Reading a minibinder's interface, one mutant at a time

The starting design is a 90-residue minibinder that lays two helices and a short strand against its target, a DUF3077 domain-containing protein. Every structure and binding effect here is computed, and none is measured.

The target sequence: MNNTSPPQLSNLKTVGLTTFLYCSERPLFQVCPGLPIGDALAQASDLLSLAKAFAEDAAYSKDSDRHAWAAHYLTAMGKAVVDDVVQALAA

The starting design: SAIERFGDAIAVLAAEALKKGDSFSKLVVRVFKTLLTVFGFNKEVIKEDKDTKKLLKKRLEKNIKEVKGSKSEAAKAIAEELEEMLKKLQ

The binder's first helix crosses the target's Phe54, Trp69 and Tyr73, and its second runs along Gln43, Asp46, Leu47 and Leu50. Its strand pairs with the target's backbone around Gln30. Each mutant is compared with the working design, the best so far.

Does asparagine in place of Gly40, a binder strand residue whose backbone hydrogen-bonds to the target's Gln30, strengthen, weaken or preserve binding? It strengthens it, by this estimate. Asn40 keeps that bond and adds packing against the target's Cys32. Replacing a flexible glycine may also steady the strand. This becomes the working design.

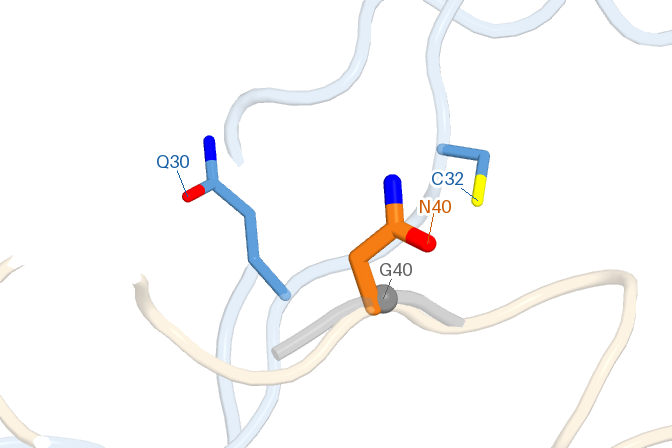
Asparagine in place of Gly40 beside the target's Gln30 and Cys32, with the old residue gray, the new one orange and target residues blue. These views use one predicted model apiece and draw its polar contacts as dashes; a bond that most other predictions lack is treated as absent in the text.

Do lysine in place of Leu27 and glutamate in place of Ile46 affect binding? In the binder's second helix, Leu27 rests on the target's Asp46 and Leu50; in its third, Ile46 grazes the target's Leu28. They seem to: predicted binding weakens. Lys27 hydrogen-bonds to the target's Ser49 but leaves Asp46, and Glu46 makes no lasting contact. Either loss of a hydrophobic side chain could be responsible.

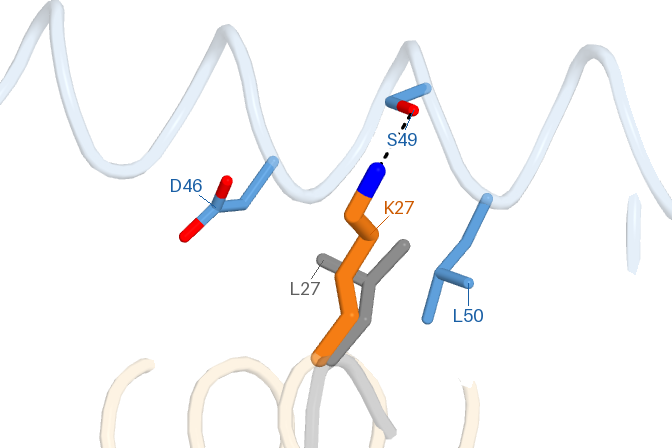
Lysine in place of Leu27, with the target's Asp46, Ser49 and Leu50.

How would tyrosine in place of Arg30, the second helix's salt-bridge partner for the target's Asp46, change the interaction? It would weaken it, the prediction says. Tyr30 touches and hydrogen-bonds to Asp46, but a neutral hydroxyl is probably a poor substitute for a positive charge.

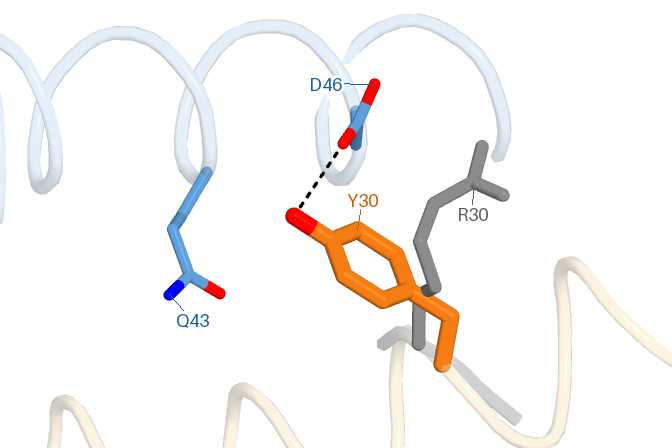
Tyrosine in place of Arg30, with the target's Gln43 and Asp46.

What happens to affinity with tryptophan in place of Arg5, which reaches from the first helix to the target's Trp69 and Tyr73? Predicted affinity falls. Trp5 meets the same rings, so the local contacts offer little explanation. Arginine's flexibility and charge may suit these aromatic faces better.

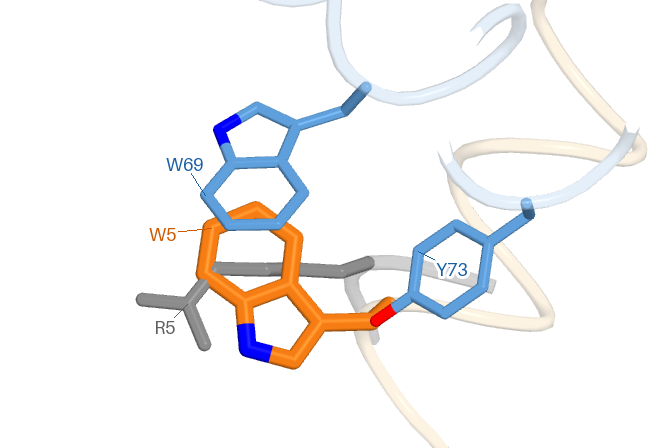
Tryptophan in place of Arg5, with the target's Trp69 and Tyr73.

Is a mutant with isoleucine in place of Thr34 worse at binding than the working design? This second-helix threonine hydrogen-bonds to the target's Gln43 and touches both it and Leu47. No, it is predicted to be better. Ile34 gives up the hydrogen bond but keeps both neighbors, suggesting that nonpolar surface is worth more beside Leu47. The change is carried forward.

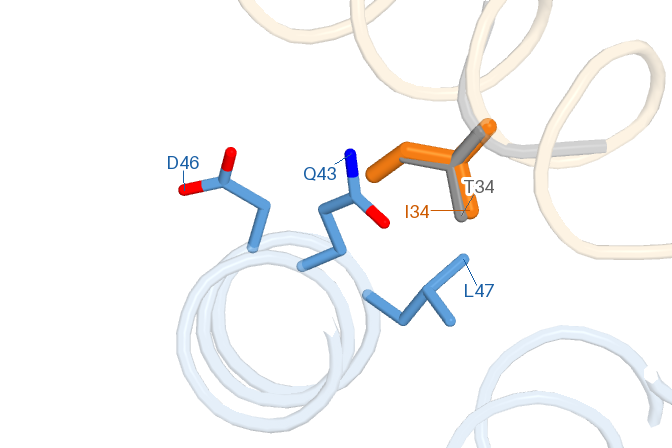
Isoleucine in place of Thr34, with the target's Gln43, Asp46 and Leu47.

Is the binder worse with aspartate in place of Ala2 and methionine in place of Leu13? Both lie in the first helix, where Ala2's backbone hydrogen-bonds to the target's Tyr73 and Leu13 sits against Leu50, Phe54 and Leu74. No, it is expected to bind better. Asp2 adds a side-chain hydrogen bond to Tyr73 and packs against it and the target's Leu21, while the binder's Arg5 also bonds to Tyr73. Met13 keeps leucine's partners. The added bonds may help, but the credit cannot be divided, and both changes join the working design.

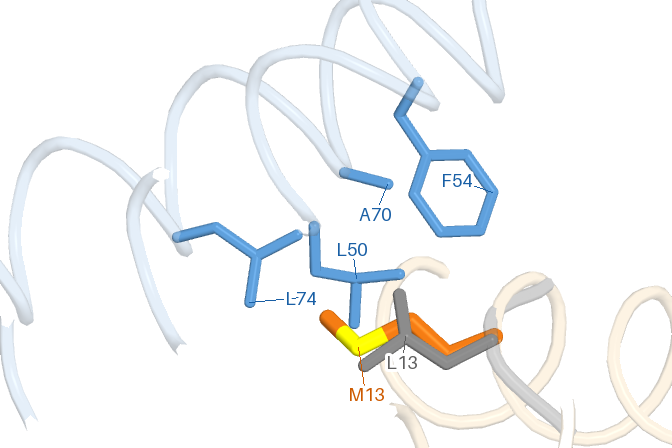
Methionine in place of Leu13, with the target's Leu50, Phe54, Ala70 and Leu74.

Does methionine in place of the binder's Arg30, still paired with the target's Asp46, strengthen, weaken or preserve binding? It weakens it, by this estimate. Met30 leans on Asp46 without a salt bridge. As with tyrosine, the missing charge is the likely cause.

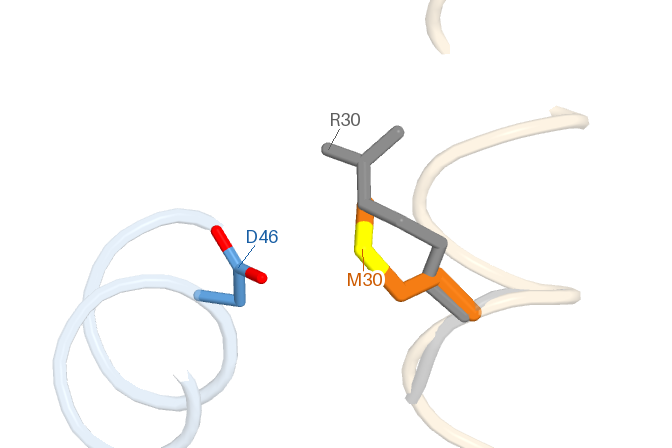
Methionine in place of Arg30, with the target's Asp46.

Does isoleucine in place of Phe41, which lies in the binder's strand against the target's Leu28 and Phe29, affect binding? It doesn't appear to in the prediction. Ile41 covers the same residues, so an aromatic ring seems optional. The working design keeps Phe41.

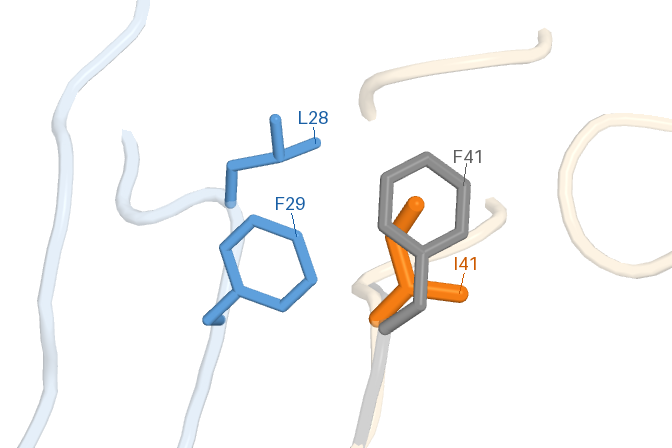
Isoleucine in place of Phe41, with the target's Leu28 and Phe29.

How would valine in place of Ile3 and leucine in place of Val45 change the interaction? Ile3, in the first helix, touches the target's Leu21, while Val45, in the third, touches Cys23, Arg26 and Leu28. By the prediction, they likely wouldn't change it. Val3 shifts to the target's Leu28 and Leu45 keeps valine's partners, so this loop-rich patch seems to tolerate modest size differences. Neither is kept.

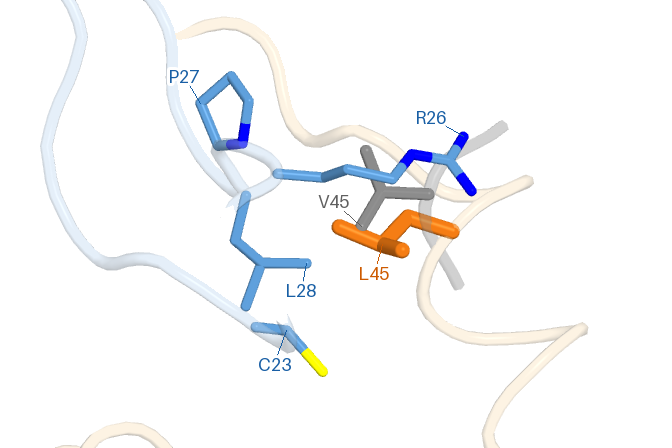
Leucine in place of Val45, with the target's Cys23, Arg26, Pro27 and Leu28.

What happens to affinity with glutamate in place of Asn42? Just past the binder's strand, this asparagine hydrogen-bonds to the backbone of the target's Pro27 and pairs backbone to backbone with Leu28. Computed affinity falls. Glu42 keeps the Leu28 pairing but loses the bond to Pro27, probably because its carboxylate cannot donate a hydrogen bond as an amide can.

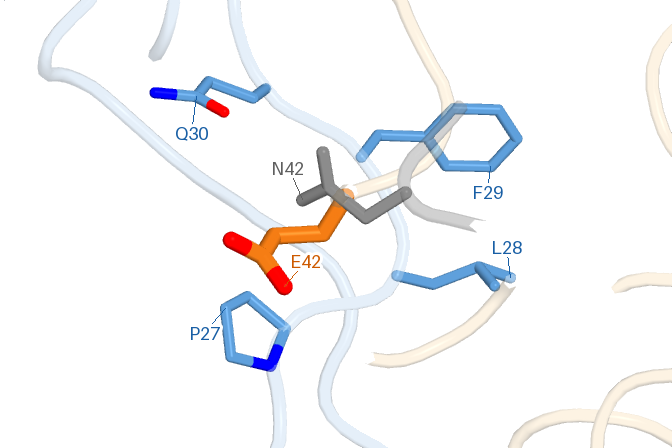
Glutamate in place of Asn42, with the target's Pro27, Leu28, Phe29 and Gln30.

Is a mutant with only valine in place of Ile3, the binder residue touching the target's Leu21, worse at binding? No, it and the working design are predicted to be comparable. Val3 settles against the target's Cys23 and Leu28, apparently an even trade, and Ile3 stays.

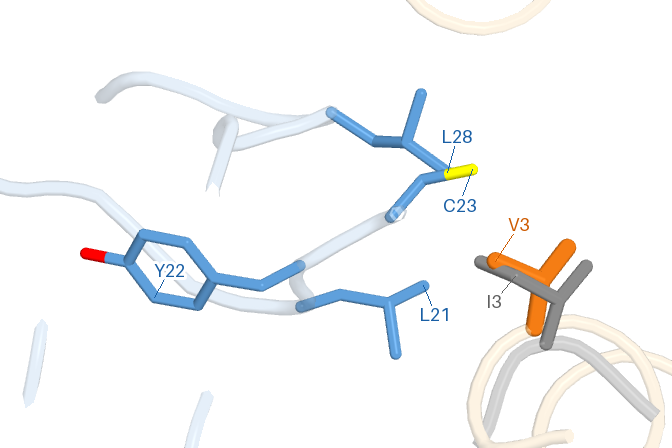
Valine in place of Ile3, with the target's Leu21, Tyr22, Cys23 and Leu28.

Is the binder worse with proline in place of Asn42, which bonds to the target's backbone at Pro27 and Leu28? Yes, it is modelled to bind worse. Pro42 touches those residues and Phe29 but bonds to neither backbone, as fits a residue with no hydrogen to donate. Farther off, the binder's Asp2 lets go of the target's Tyr73.

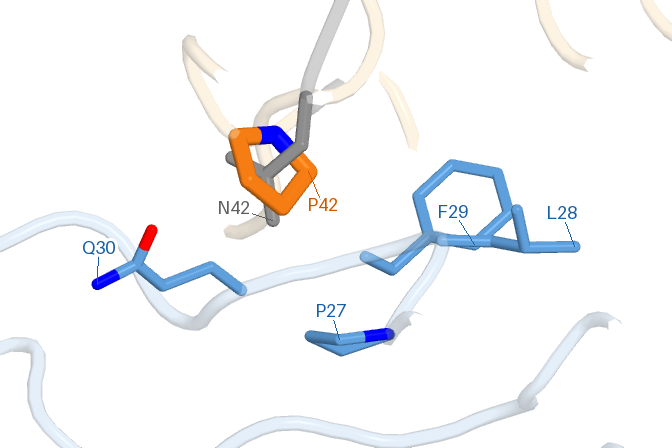
Proline in place of Asn42, with the target's Pro27, Leu28, Phe29 and Gln30.

Do lysine in place of Ile3, on the target's Leu21, and tryptophan in place of Asn42, on its Pro27 and Leu28, strengthen, weaken or preserve binding? They weaken it, by this estimate. Lys3 moves to the target's Cys23, and Trp42 retains only the backbone pairing with Leu28. Losing the Pro27 bond fits the other results at position 42, though lysine may contribute.

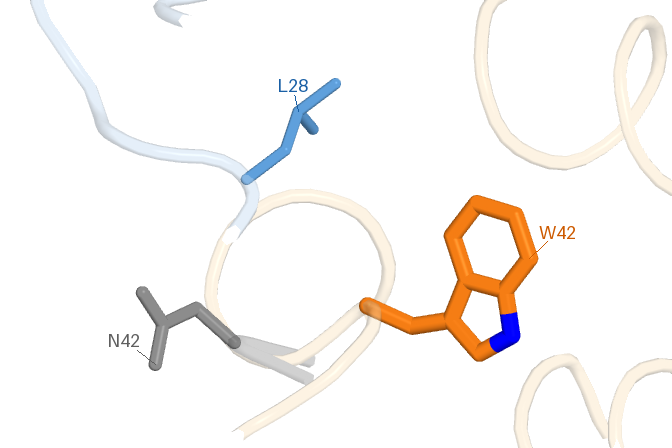
Tryptophan in place of Asn42 near the target's Leu28, with the old binder laid onto the new pose.

Do leucine in place of Val45 and lysine in place of Glu73 affect binding? The binder's Val45 meets the target's Cys23, Arg26 and Leu28, while its Glu73, in the fifth helix, has no regular partner on the target. They don't appear to, as modelled. Leu45 again keeps the same neighbors and Lys73 stays clear, which probably explains the tie. Neither is adopted.

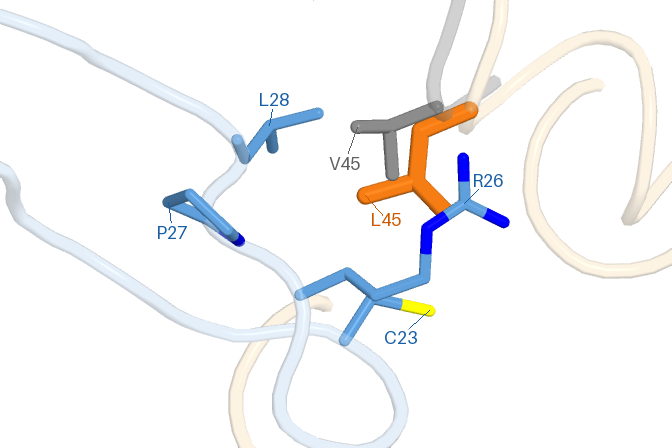
Leucine in place of Val45, with the target's Cys23, Arg26, Pro27 and Leu28.

How would threonine in place of Val12, set in the first helix against the target's Phe54 and Arg66, change the interaction? The prediction is that it likely wouldn't. Thr12 only brushes these and the target's His67 and Ala70, suggesting that close packing here contributes little. Val12 remains.

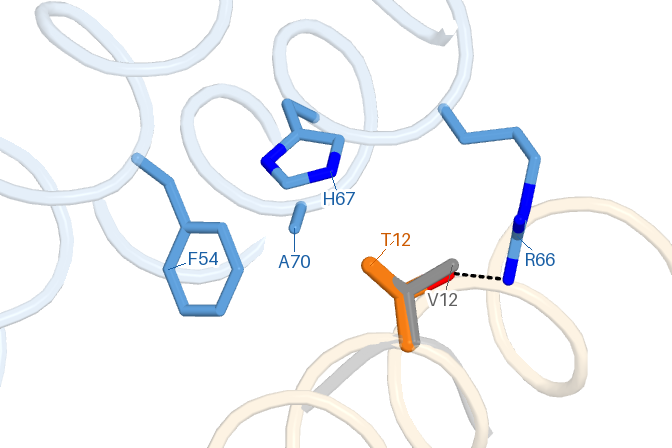
Threonine in place of Val12, with the target's Phe54, Arg66, His67 and Ala70.

What happens to affinity with lysine in place of Asp49, a binder loop residue touching the target's Cys23? Predicted affinity holds steady. Lys49 keeps that contact and hydrogen-bonds to the target's Ser24, but a bond at the rim may gain little over bonding to water. Asp49 stays.

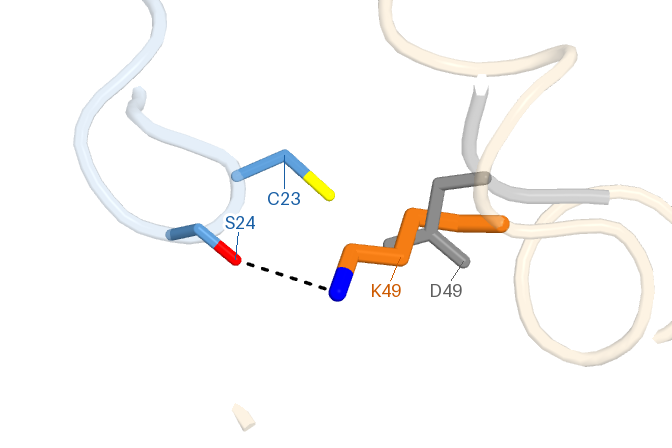
Lysine in place of Asp49, with the target's Cys23 and Ser24.

Is a mutant with threonine in place of Asp2 and tryptophan in place of Phe24 worse at binding? Asp2 holds the target's Tyr73 and touches Leu21, while Phe24, in the second helix, covers Leu50 and Phe54. Yes, it is predicted to be worse. Thr2 keeps only Leu21, and Trp24 extends to the target's Ala53. Losing Tyr73 is a plausible cause, but the larger ring could share the blame.

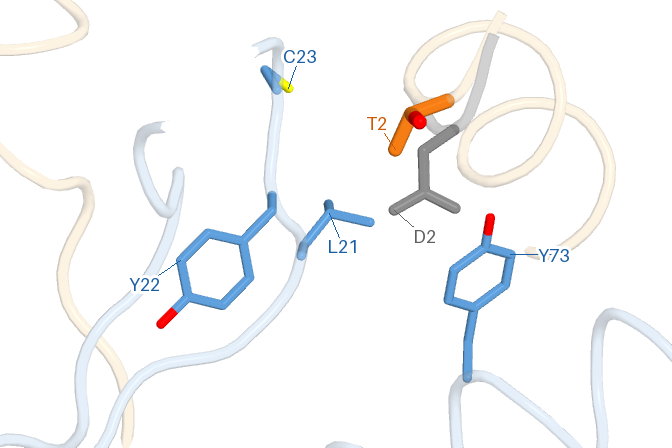
Threonine in place of Asp2, with the target's Leu21, Tyr22, Cys23 and Tyr73.

Is the binder worse with tryptophan in place of Phe39, the strand residue nestled among the target's Phe20, Phe29, Gln30, Val31, Met77 and Val81? Yes, it is expected to bind worse. Trp39 keeps these partners and reaches Ala80, but the binder's Leu35 loses the target's Phe20 and Phe29. The bigger ring may crowd an already filled pocket.

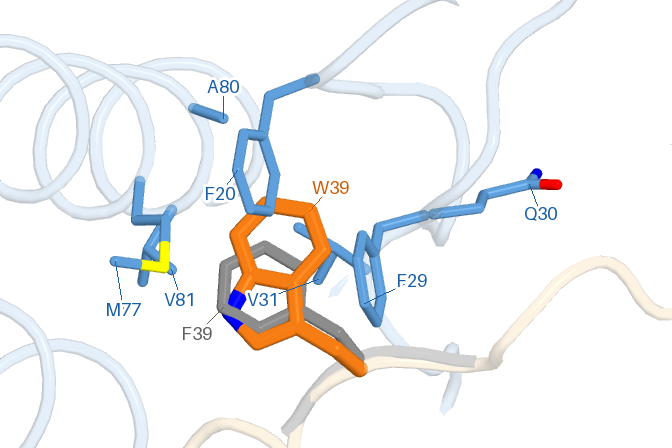
Tryptophan in place of Phe39, with the target's Phe20, Phe29, Gln30, Val31, Met77, Ala80 and Val81.

The best design overall carries Asp2, Met13, Ile34 and Asn40. It is predicted to bind far better than the starting design, with a confidently modelled interface.

Its sequence: SDIERFGDAIAVMAAEALKKGDSFSKLVVRVFKILLTVFNFNKEVIKEDKDTKKLLKKRLEKNIKEVKGSKSEAAKAIAEELEEMLKKLQ

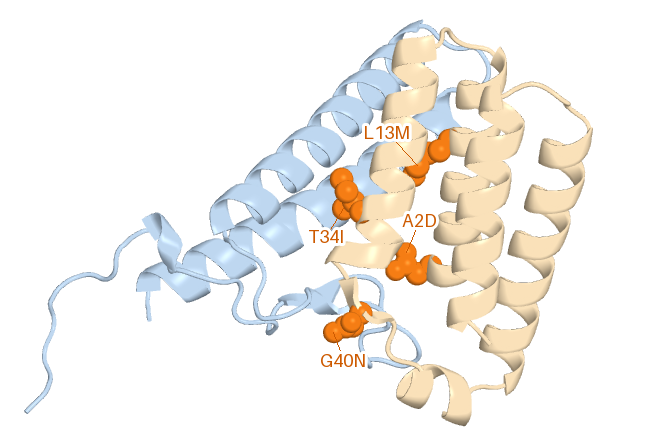
The whole final complex, with the target pale blue, the binder pale orange and the side chains that differ from the start as orange spheres.

For this target, the predictions favor a well-fitted hydrophobic center. The binder's Met13, Phe24 and Leu27 cover the target's Leu50, Ile34 sits by Leu47, and Phe39 fills the pocket around Phe20 and Met77. Beside that pocket, they favor a strand paired with the target's backbone, with asparagine over glycine at binder position 40.

Around this center, they favor specific polar partners: the binder's Arg30 for the target's Asp46, Asn42 for the backbone of Pro27, and Arg5, probably with Asp2, for Tyr73. Binder positions 3, 12, 41, 45 and 49 tolerate the substitutions valine, threonine, isoleucine, leucine and lysine respectively, with no predicted gain. The predictions argue against removing the charge at 30, replacing the amide at 42, or putting tryptophan at 5 or 39.